# Changes to a nanobody against a NifU C-terminal domain

The target is a NIF system FeS cluster assembly NifU C-terminal domain-containing protein from Burkholderiaceae.

Target sequence: MSAQLDDFRRALTPTREGLEAAGFDFEVSEVEGRMKLKVIAGAGACEDCLVPKSLFRDMAVAEIREAGLPERDFDIVYPVDGRRS

Starting nanobody sequence: QVQLVESGGGLVQAGGSLRLSCAASRRSFSFYNMAWFRQAPGKEREFVAKINAIGGTTTYGDSVKGRFTISRDKGKNTVYLQMDSLKPEDTAVYYCAALNVFLNSTDESLYAYWGQGTQVTVSS

Co-folded model of the target and the binder:
């Protein structure tokens, strides 16, 4: 069964809604066969509210499985990954 | 469309016990961090207890620690709040709430889903 990127975006809607409530944007893209889950800080974002990436990965995998989609490797990007803190 | 439904509230004497239940309508809530909040008349809503989806780690508000126990039955898709040694100060409407699985907070503004509340009244 082949899955489309939009199917993964739809499956991760609960994650998107929660991150938006915390002041983040959430982007799902595919780069060289790997799915990229990018968390982007908006104004007033609660960066201390984010869980460790390993936990983020486990939760994302669970949402994907509940949607009946195949397991994928994820690259998870947090706002601080591109900044010196 | 109601996604979280609390039950088990009522009137109880000080020193007594109650168990609140929160039934979730979606199986995906088993992956959410779940919490109880409460609001007494004329007061701000306050955090009571949280149970994380991963690891089952629990967190309690200072005023209830040692007396209340949050637990989860993923098979029934239900979260419980066991409330022991109840005091008149515990009188409030108790709300079940769900926090997105990727966030870790007791800040009520981050909780995406809320039940309607169940009244708990503790008489002296």
């Amino acid at each position: 069964m082949s899955a489309q990127l939009d199917d993964f975006r739809r499956a991760l809607t609960p994650t998107r809604e929660g991150l938006e409530a915390a002041g983040f944007d959430f982007e799902v893209s595919e780069v060289e066969g790997r799915m990229k889950l990018k968390v982007i800080a908006g104004a007033g974002a609660c960066e201390d509210c984010l869980v460790p990436k390993s936990l983020f990965r486990d939760m994302a995998v669970a949402e994907i499985r509940e949607a009946g989609l195949p397991e994928r490797d994820f690259d998870i990007v947090y706002p601080v990954d591109g900044r010196r803190s | 469309q109601v996604q979280l439904v609390e039950s088990g509230g009522g009137l109880v004497q000080a020193g007594g016990s109650l168990r609140l239940s929160c039934a979730a309508s979606r199986r995906s809530f088993s992956f959410y961090n779940m919490a109880w909040f409460r609001q007494a008349p004329g007061k701000e809503r306050e955090f009571v207890a949280k149970i994380n989806a991963i690891g089952g780690t629990t967190t309690y508000g200072d005023s209830v620690k040692g007396r209340f126990t949050i637990s989860r039955d993923k098979g029934k898709n239900t979260v419980y709040l066991q409330m022991d040694s109840l005091k008149p100060e515990d009188t409030a409407v108790y709300y079940c709430a769900a926090l997105n699985v990727f966030l870790n907070s007791t800040d009520e503004s981050l909780y995406a889903y809320w039940g309607q509340g169940t009244q708990v009244t503790v008489s002296s």

The site comprises target residues P14, T15, G18, L19, A21, A22, C49, L55, F56, D58, M59, A62, E63 and E66 in helices, F24 in a strand, and L50 and V51 in a loop. Numbering is sequential along each chain, with no antibody scheme.

All structures, and all gains, losses and ties, are computed rather than measured. Each candidate changes the binder and is compared with the reference, the best design so far. The first reference is the starting nanobody, which has no reliable placement on the target.

## Candidate 1: Y113D

Y113D replaces a CDR3 tyrosine, whose contacts are unknown, with an acid. When it is introduced into the reference, predicted binding is essentially unchanged. The binder's placement remains uncertain, and the change is dropped.

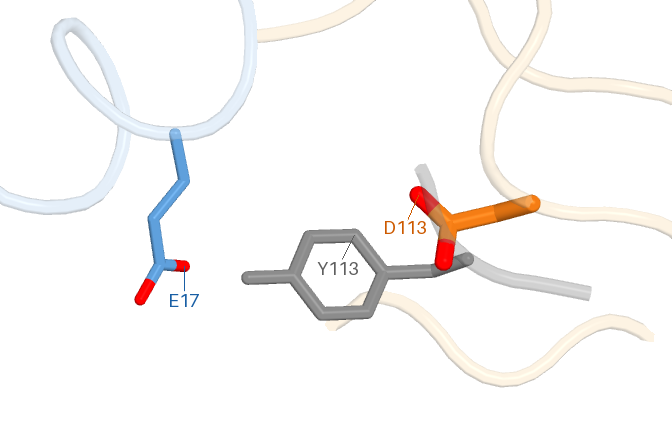
Y113D near target E17, with the old side chain gray, the new one orange and target residues blue. Only one of the repeated predictions is pictured each time, with dashes for its possible hydrogen bonds; the description keeps to bonds found in a majority of the models.

## Candidate 2: R26F

R26F exchanges a CDR1 arginine, also without known partners, for an aromatic ring. For this binder, the modelled association is on par with the reference. No dependable pose emerges, and R26 stays.

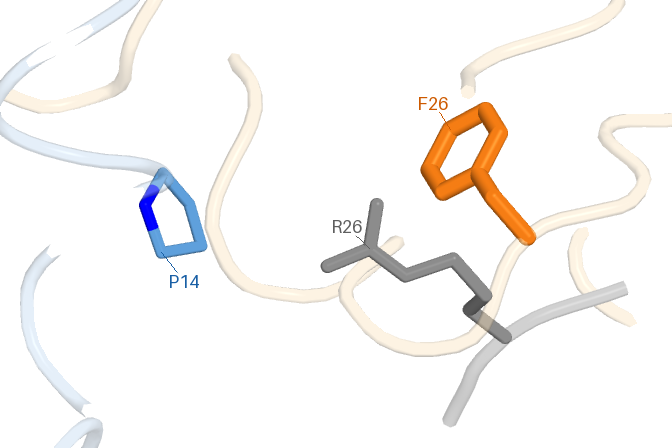
R26F near target P14.

## Candidate 3: N100L, V101W and L103T

These changes make CDR3 greasier at 100, bulkier at 101 and more polar at 103, all positions without established contacts. Against the reference, predicted binding is judged worse. Neither design has a trustworthy pose to explain why, and all three changes are discarded.

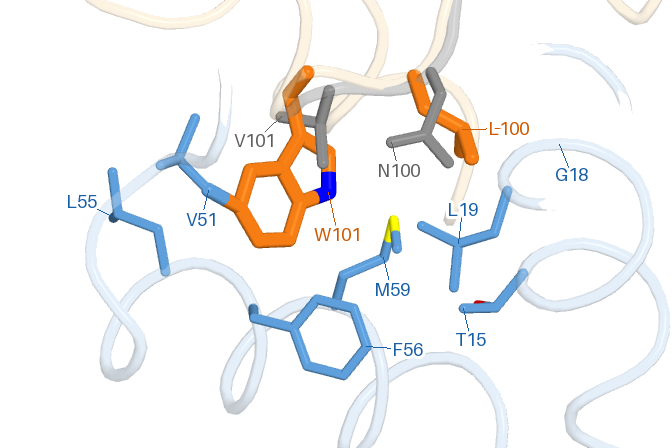
V101W and N100L near target T15, L19, F56 and M59, with the old binder laid onto the new pose.

## Candidate 4: G55D

G55D puts an acid in place of a flexible CDR2 glycine whose contacts are unknown. Relative to the reference, it is predicted to bind better, and it becomes the new reference.

The binder now has a defined pose, yet D55 makes no persistent contact with the target. The benefit may be indirect: aspartate allows fewer backbone conformations than glycine and could steady the loop.

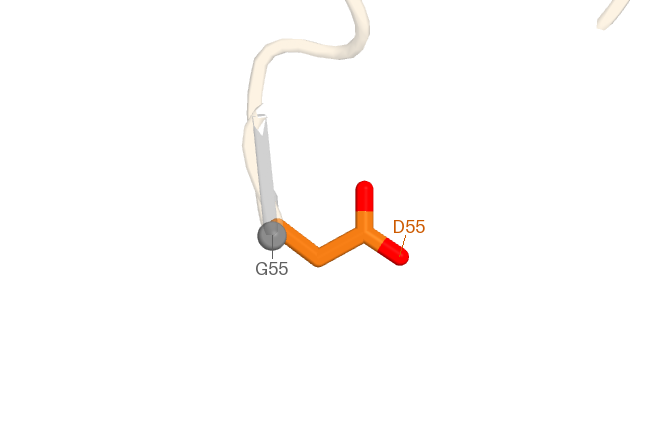
G55D, with the old binder laid onto the new pose and no target residue close enough to draw.

## Candidate 5: R26Y, Y32S and N100Y

In CDR1, R26 forms a salt bridge with target E66, and Y32 grazes target P14. In CDR3, N100 hydrogen-bonds to the backbone of target P14 and rests on G18. When R26Y, Y32S and N100Y are introduced, predicted binding is weakened.

The pose becomes uncertain. Losing the charge pair or crowding the helix with tyrosine could contribute, but the effects cannot be separated. The reference stands.

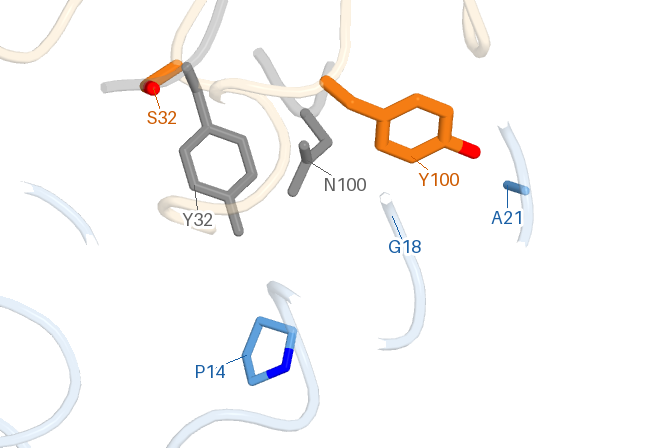
N100Y and Y32S near target P14, G18 and A21.

## Candidate 6: A112R

A112R places a long, positive side chain at a CDR3 position where alanine has no lasting target contact. The computed association is on par with the reference. Arginine finds no steady partner either, which may explain the tie, and it is not adopted here.

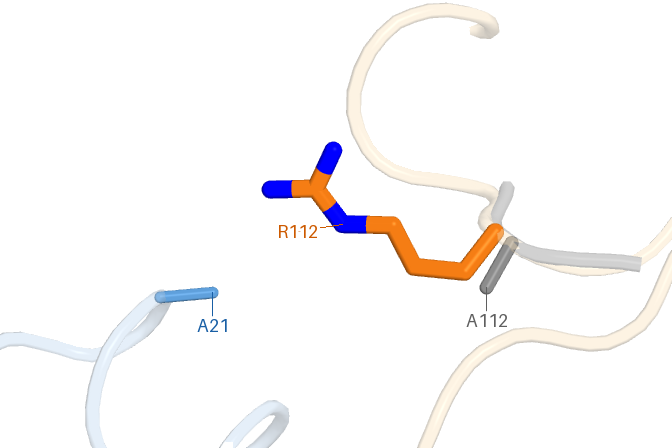
A112R near target A21.

## Candidate 7: L99I, N100D and A112R

Of these CDR3 residues, only N100 engages the target, at P14 and G18. L99I, N100D and A112R together add a branch near the backbone, an acid and a base. Predicted binding is judged far better, and all three enter the reference.

The pose shifts. I99 remains out of contact, D100 only brushes target P14 and G18, and R112 lightly touches target G18 and A21. Binder F31 moves from target L55 and D58 onto E63 and E66, binder F102 gains a backbone hydrogen bond with target V51, and binder R26 loses its salt bridge.

The gain plausibly comes from this reseating. A112R alone was neutral, so at least one of the other changes seems necessary, but none can be credited individually.

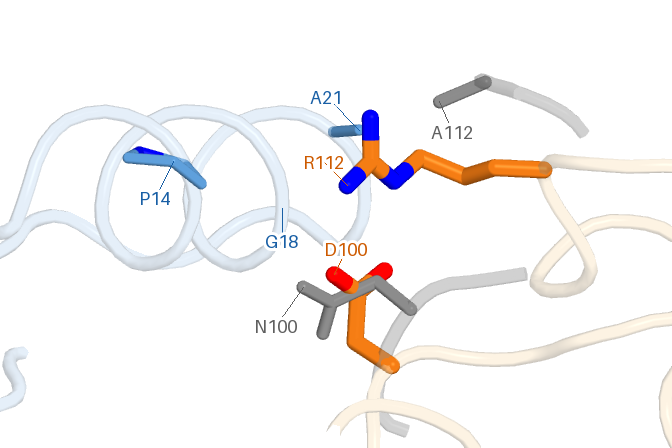
N100D and A112R near target P14, G18 and A21.

## Candidate 8: L110G

L110G removes a CDR3 side chain that just reaches target A22 and C49. Relative to the reference, it is expected to bind far worse and is rejected. The pose is no longer reliable. Such light contacts hardly explain the loss, so leucine may also support the shape of CDR3.

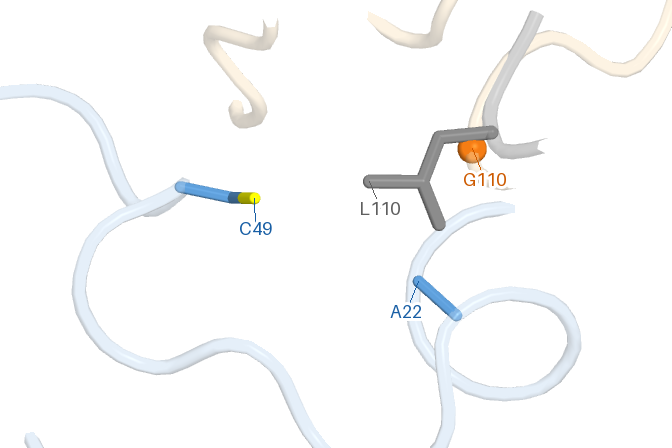
L110G near target A22 and C49.

## Candidate 9: F102Y

F102 of CDR3 nestles against target T15, G18, L19, F56 and M59, while its backbone bonds to V51. When F102Y adds a hydroxyl to the ring, predicted binding is greatly weakened, so phenylalanine stays.

Tyrosine keeps the backbone bond and gains hydrogen bonds to target T15 and E63, but loses its packing on G18 and L19. Binder L103 also slips from target C49 to A22. The hydroxyl probably unseats the ring in this largely nonpolar pocket, at a cost the new bonds do not repay.

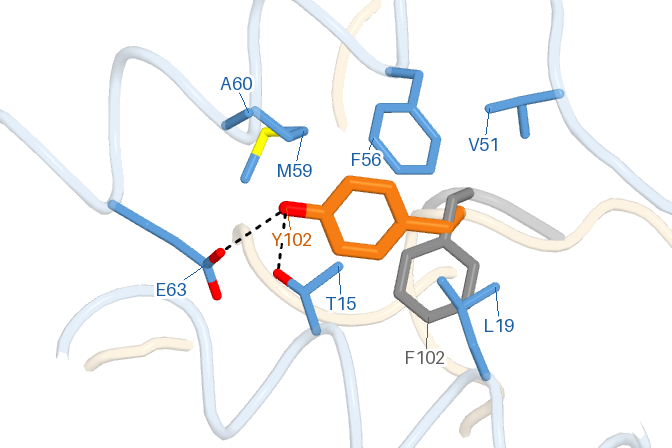
F102Y among target T15, L19, F56, M59 and E63.

## Candidate 10: S28T, D55G and R112Q

S28 in CDR1 and D55 in CDR2 have no steady target partners, while R112 skims target G18 and A21. For the binder carrying S28T, D55G and R112Q, the modelled association is strongly disfavored, and the reference is kept.

The placement becomes doubtful. D55G undoes an earlier gain and is a reasonable suspect, although the other changes may share the blame.

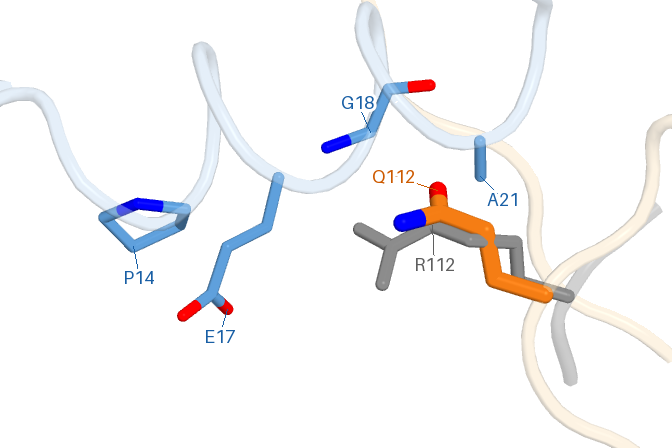
R112Q near target P14, E17, G18 and A21.

## Candidate 11: L103V

L103V shortens a CDR3 side chain that lies against target C49. Its predicted binding is judged far worse than that of the reference, and leucine is retained. No firm pose remains. Valine is also hydrophobic, but it branches nearer the backbone and may lack the reach needed here.

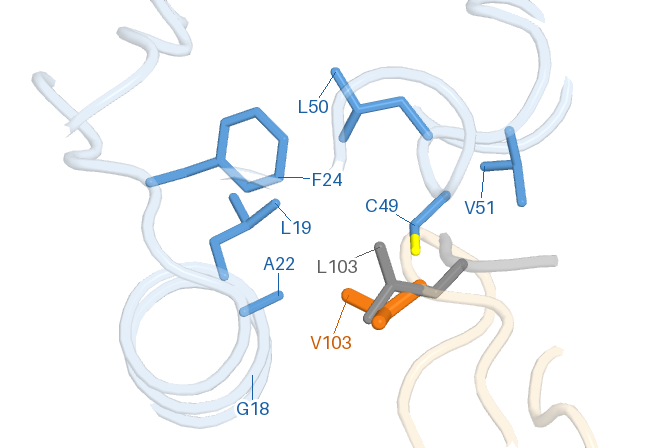
L103V near target A22, F24, C49, L50 and V51.

## Candidate 12: F102L

F102L puts an aliphatic side chain in place of the ring that sits among target T15, G18, L19, F56 and M59. Relative to the reference, it is predicted to bind far worse and is discarded.

The binder loses its defined pose. Taken with F102Y, this suggests that the pocket needs both the flat bulk and the nonpolar character of phenylalanine.

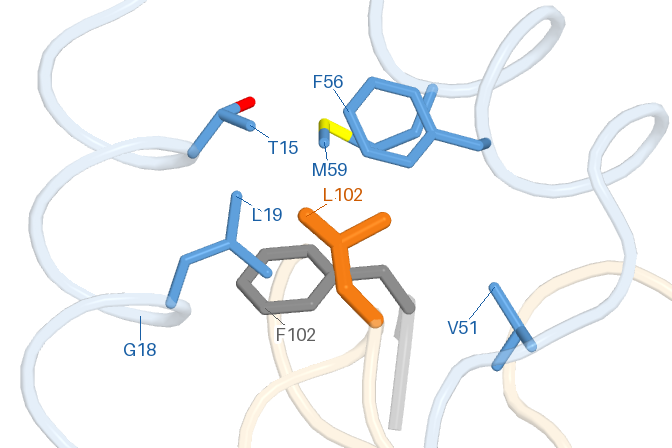
F102L among target T15, G18, L19, V51, F56 and M59.

## Candidate 13: R27W, D100N and F102L

R27 of CDR1 forms a salt bridge with target E66, D100 brushes target P14 and G18, and F102 occupies the pocket. When R27W, D100N and F102L are introduced, predicted binding is greatly weakened, and none is kept.

The pose is again unresolved. F102L alone produces a large loss, so this candidate says little about positions 27 and 100.

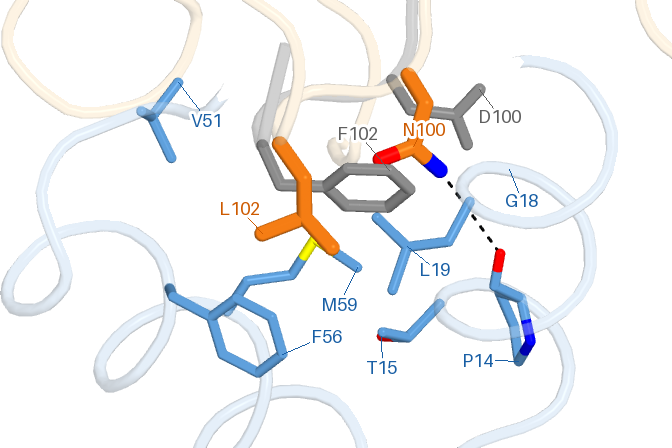
F102L and D100N near target P14, G18, L19, F56 and M59.

## Candidate 14: R112Y

R112Y substitutes an uncharged aromatic ring for the arginine that grazes target G18 and A21. The computed association is strongly disfavored relative to the reference, and arginine stays. With no dependable pose, the cause is unclear, though a rigid ring may fit poorly against this helix.

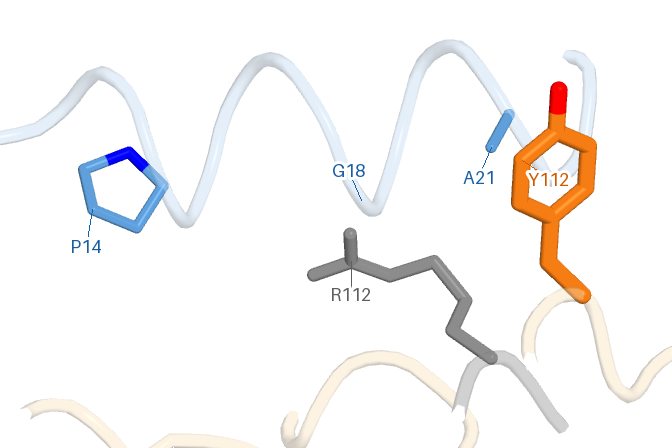
R112Y near target P14, G18 and A21.

## Candidate 15: R112K

R112K keeps the positive charge beside target G18 and A21 but replaces the flat guanidinium group with an amine. Predicted binding is judged far worse, and the reference stands.

The pose is uncertain here too, so charge alone appears insufficient. Arginine was no better than alanine before CDR3 changed at 99 and 100, which suggests that its shape or hydrogen bonding matters specifically in the new setting. Its faint target contacts do not explain this sensitivity.

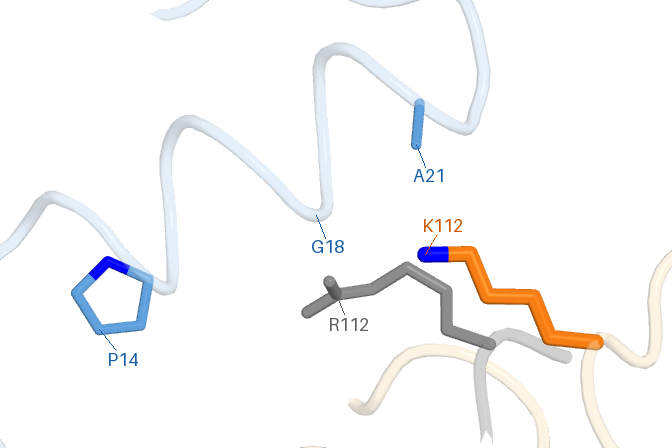
R112K near target P14, G18 and A21.

## Candidate 16: A53G

A53G removes a methyl group from a CDR2 residue with no persistent target contact. Relative to the reference, it is expected to bind far better, and it is carried forward.

G53 has no steady contact either, but binder R27 now packs against target P14. That seems little for so large a gain. Glycine may relieve strain in CDR2 and let the neighboring loops settle.

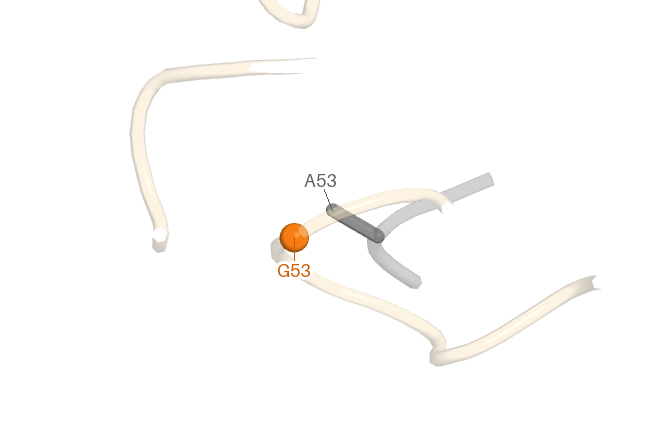
A53G, with no target residue close enough to draw.

## Candidate 17: F31L

F31 of CDR1 lies across target A62, E63 and E66. When F31L replaces its ring with a smaller side chain, predicted binding is greatly weakened, and phenylalanine is retained.

Leucine only grazes target E63. Binder R27 loses its packing on target P14, and binder I54 on D58, although binder D100 and L103 gain packing on target G18 and L50, respectively. The broad ring probably covers the alanine and the nonpolar stems of the glutamates, bracing this side of the interface.

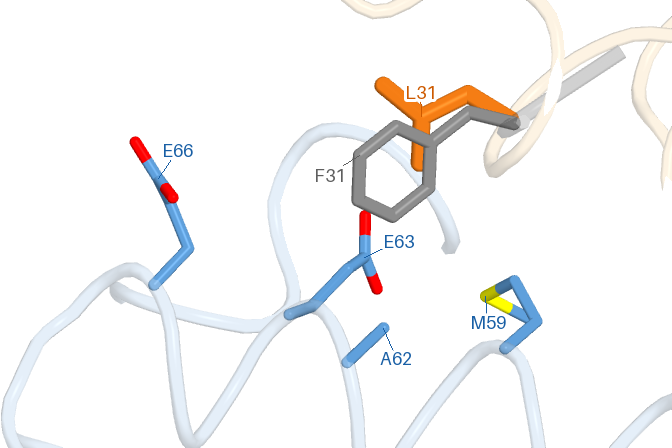
F31L near target M59, A62, E63 and E66.

## The final design

The best design overall is candidate 16, carrying A53G, G55D, L99I, N100D and A112R. It is predicted to bind far better than the start, with a confidently modelled interface.

Final sequence: QVQLVESGGGLVQAGGSLRLSCAASRRSFSFYNMAWFRQAPGKEREFVAKINGIDGTTTYGDSVKGRFTISRDKGKNTVYLQMDSLKPEDTAVYYCAAIDVFLNSTDESLYRYWGQGTQVTVSS

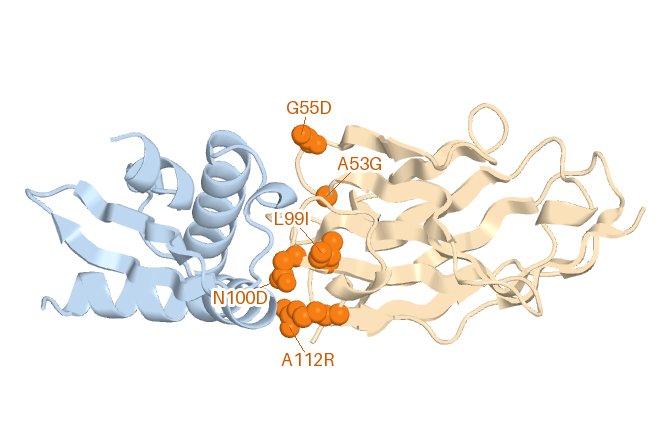
The final complex, with the target pale blue, the binder pale orange and side chains that differ from the start as orange spheres.

## What this target wants

The predictions favor an interface centered on CDR3. Phenylalanine at 102 fills the pocket formed by target T15, G18, L19, F56 and M59, and leucine at 103 reaches target C49. Binder V101 rests on target M59, while the backbones of binder F102 and N104 hydrogen-bond to those of target V51 and C49, respectively.

Around this core, the models favor phenylalanine at 31 over target A62, E63 and E66, and arginine at 112 against target A21. Binder R27 packs on target P14 and now pairs with E63. Binder I54 covers target L55, D58 and M59, with binder D55 also touching target L55, although positions 27 and 54 were never tested alone.

Residues with little direct contact also count. The predictions favor glycine at 53, aspartate at 55, leucine at 110, and I99 and D100 in combination with R112. They disfavor smaller side chains at 31, 102, 103 and 110, a hydroxyl on the ring at 102, and lysine or tyrosine at 112. At this site, even a conservative change can carry a large predicted cost.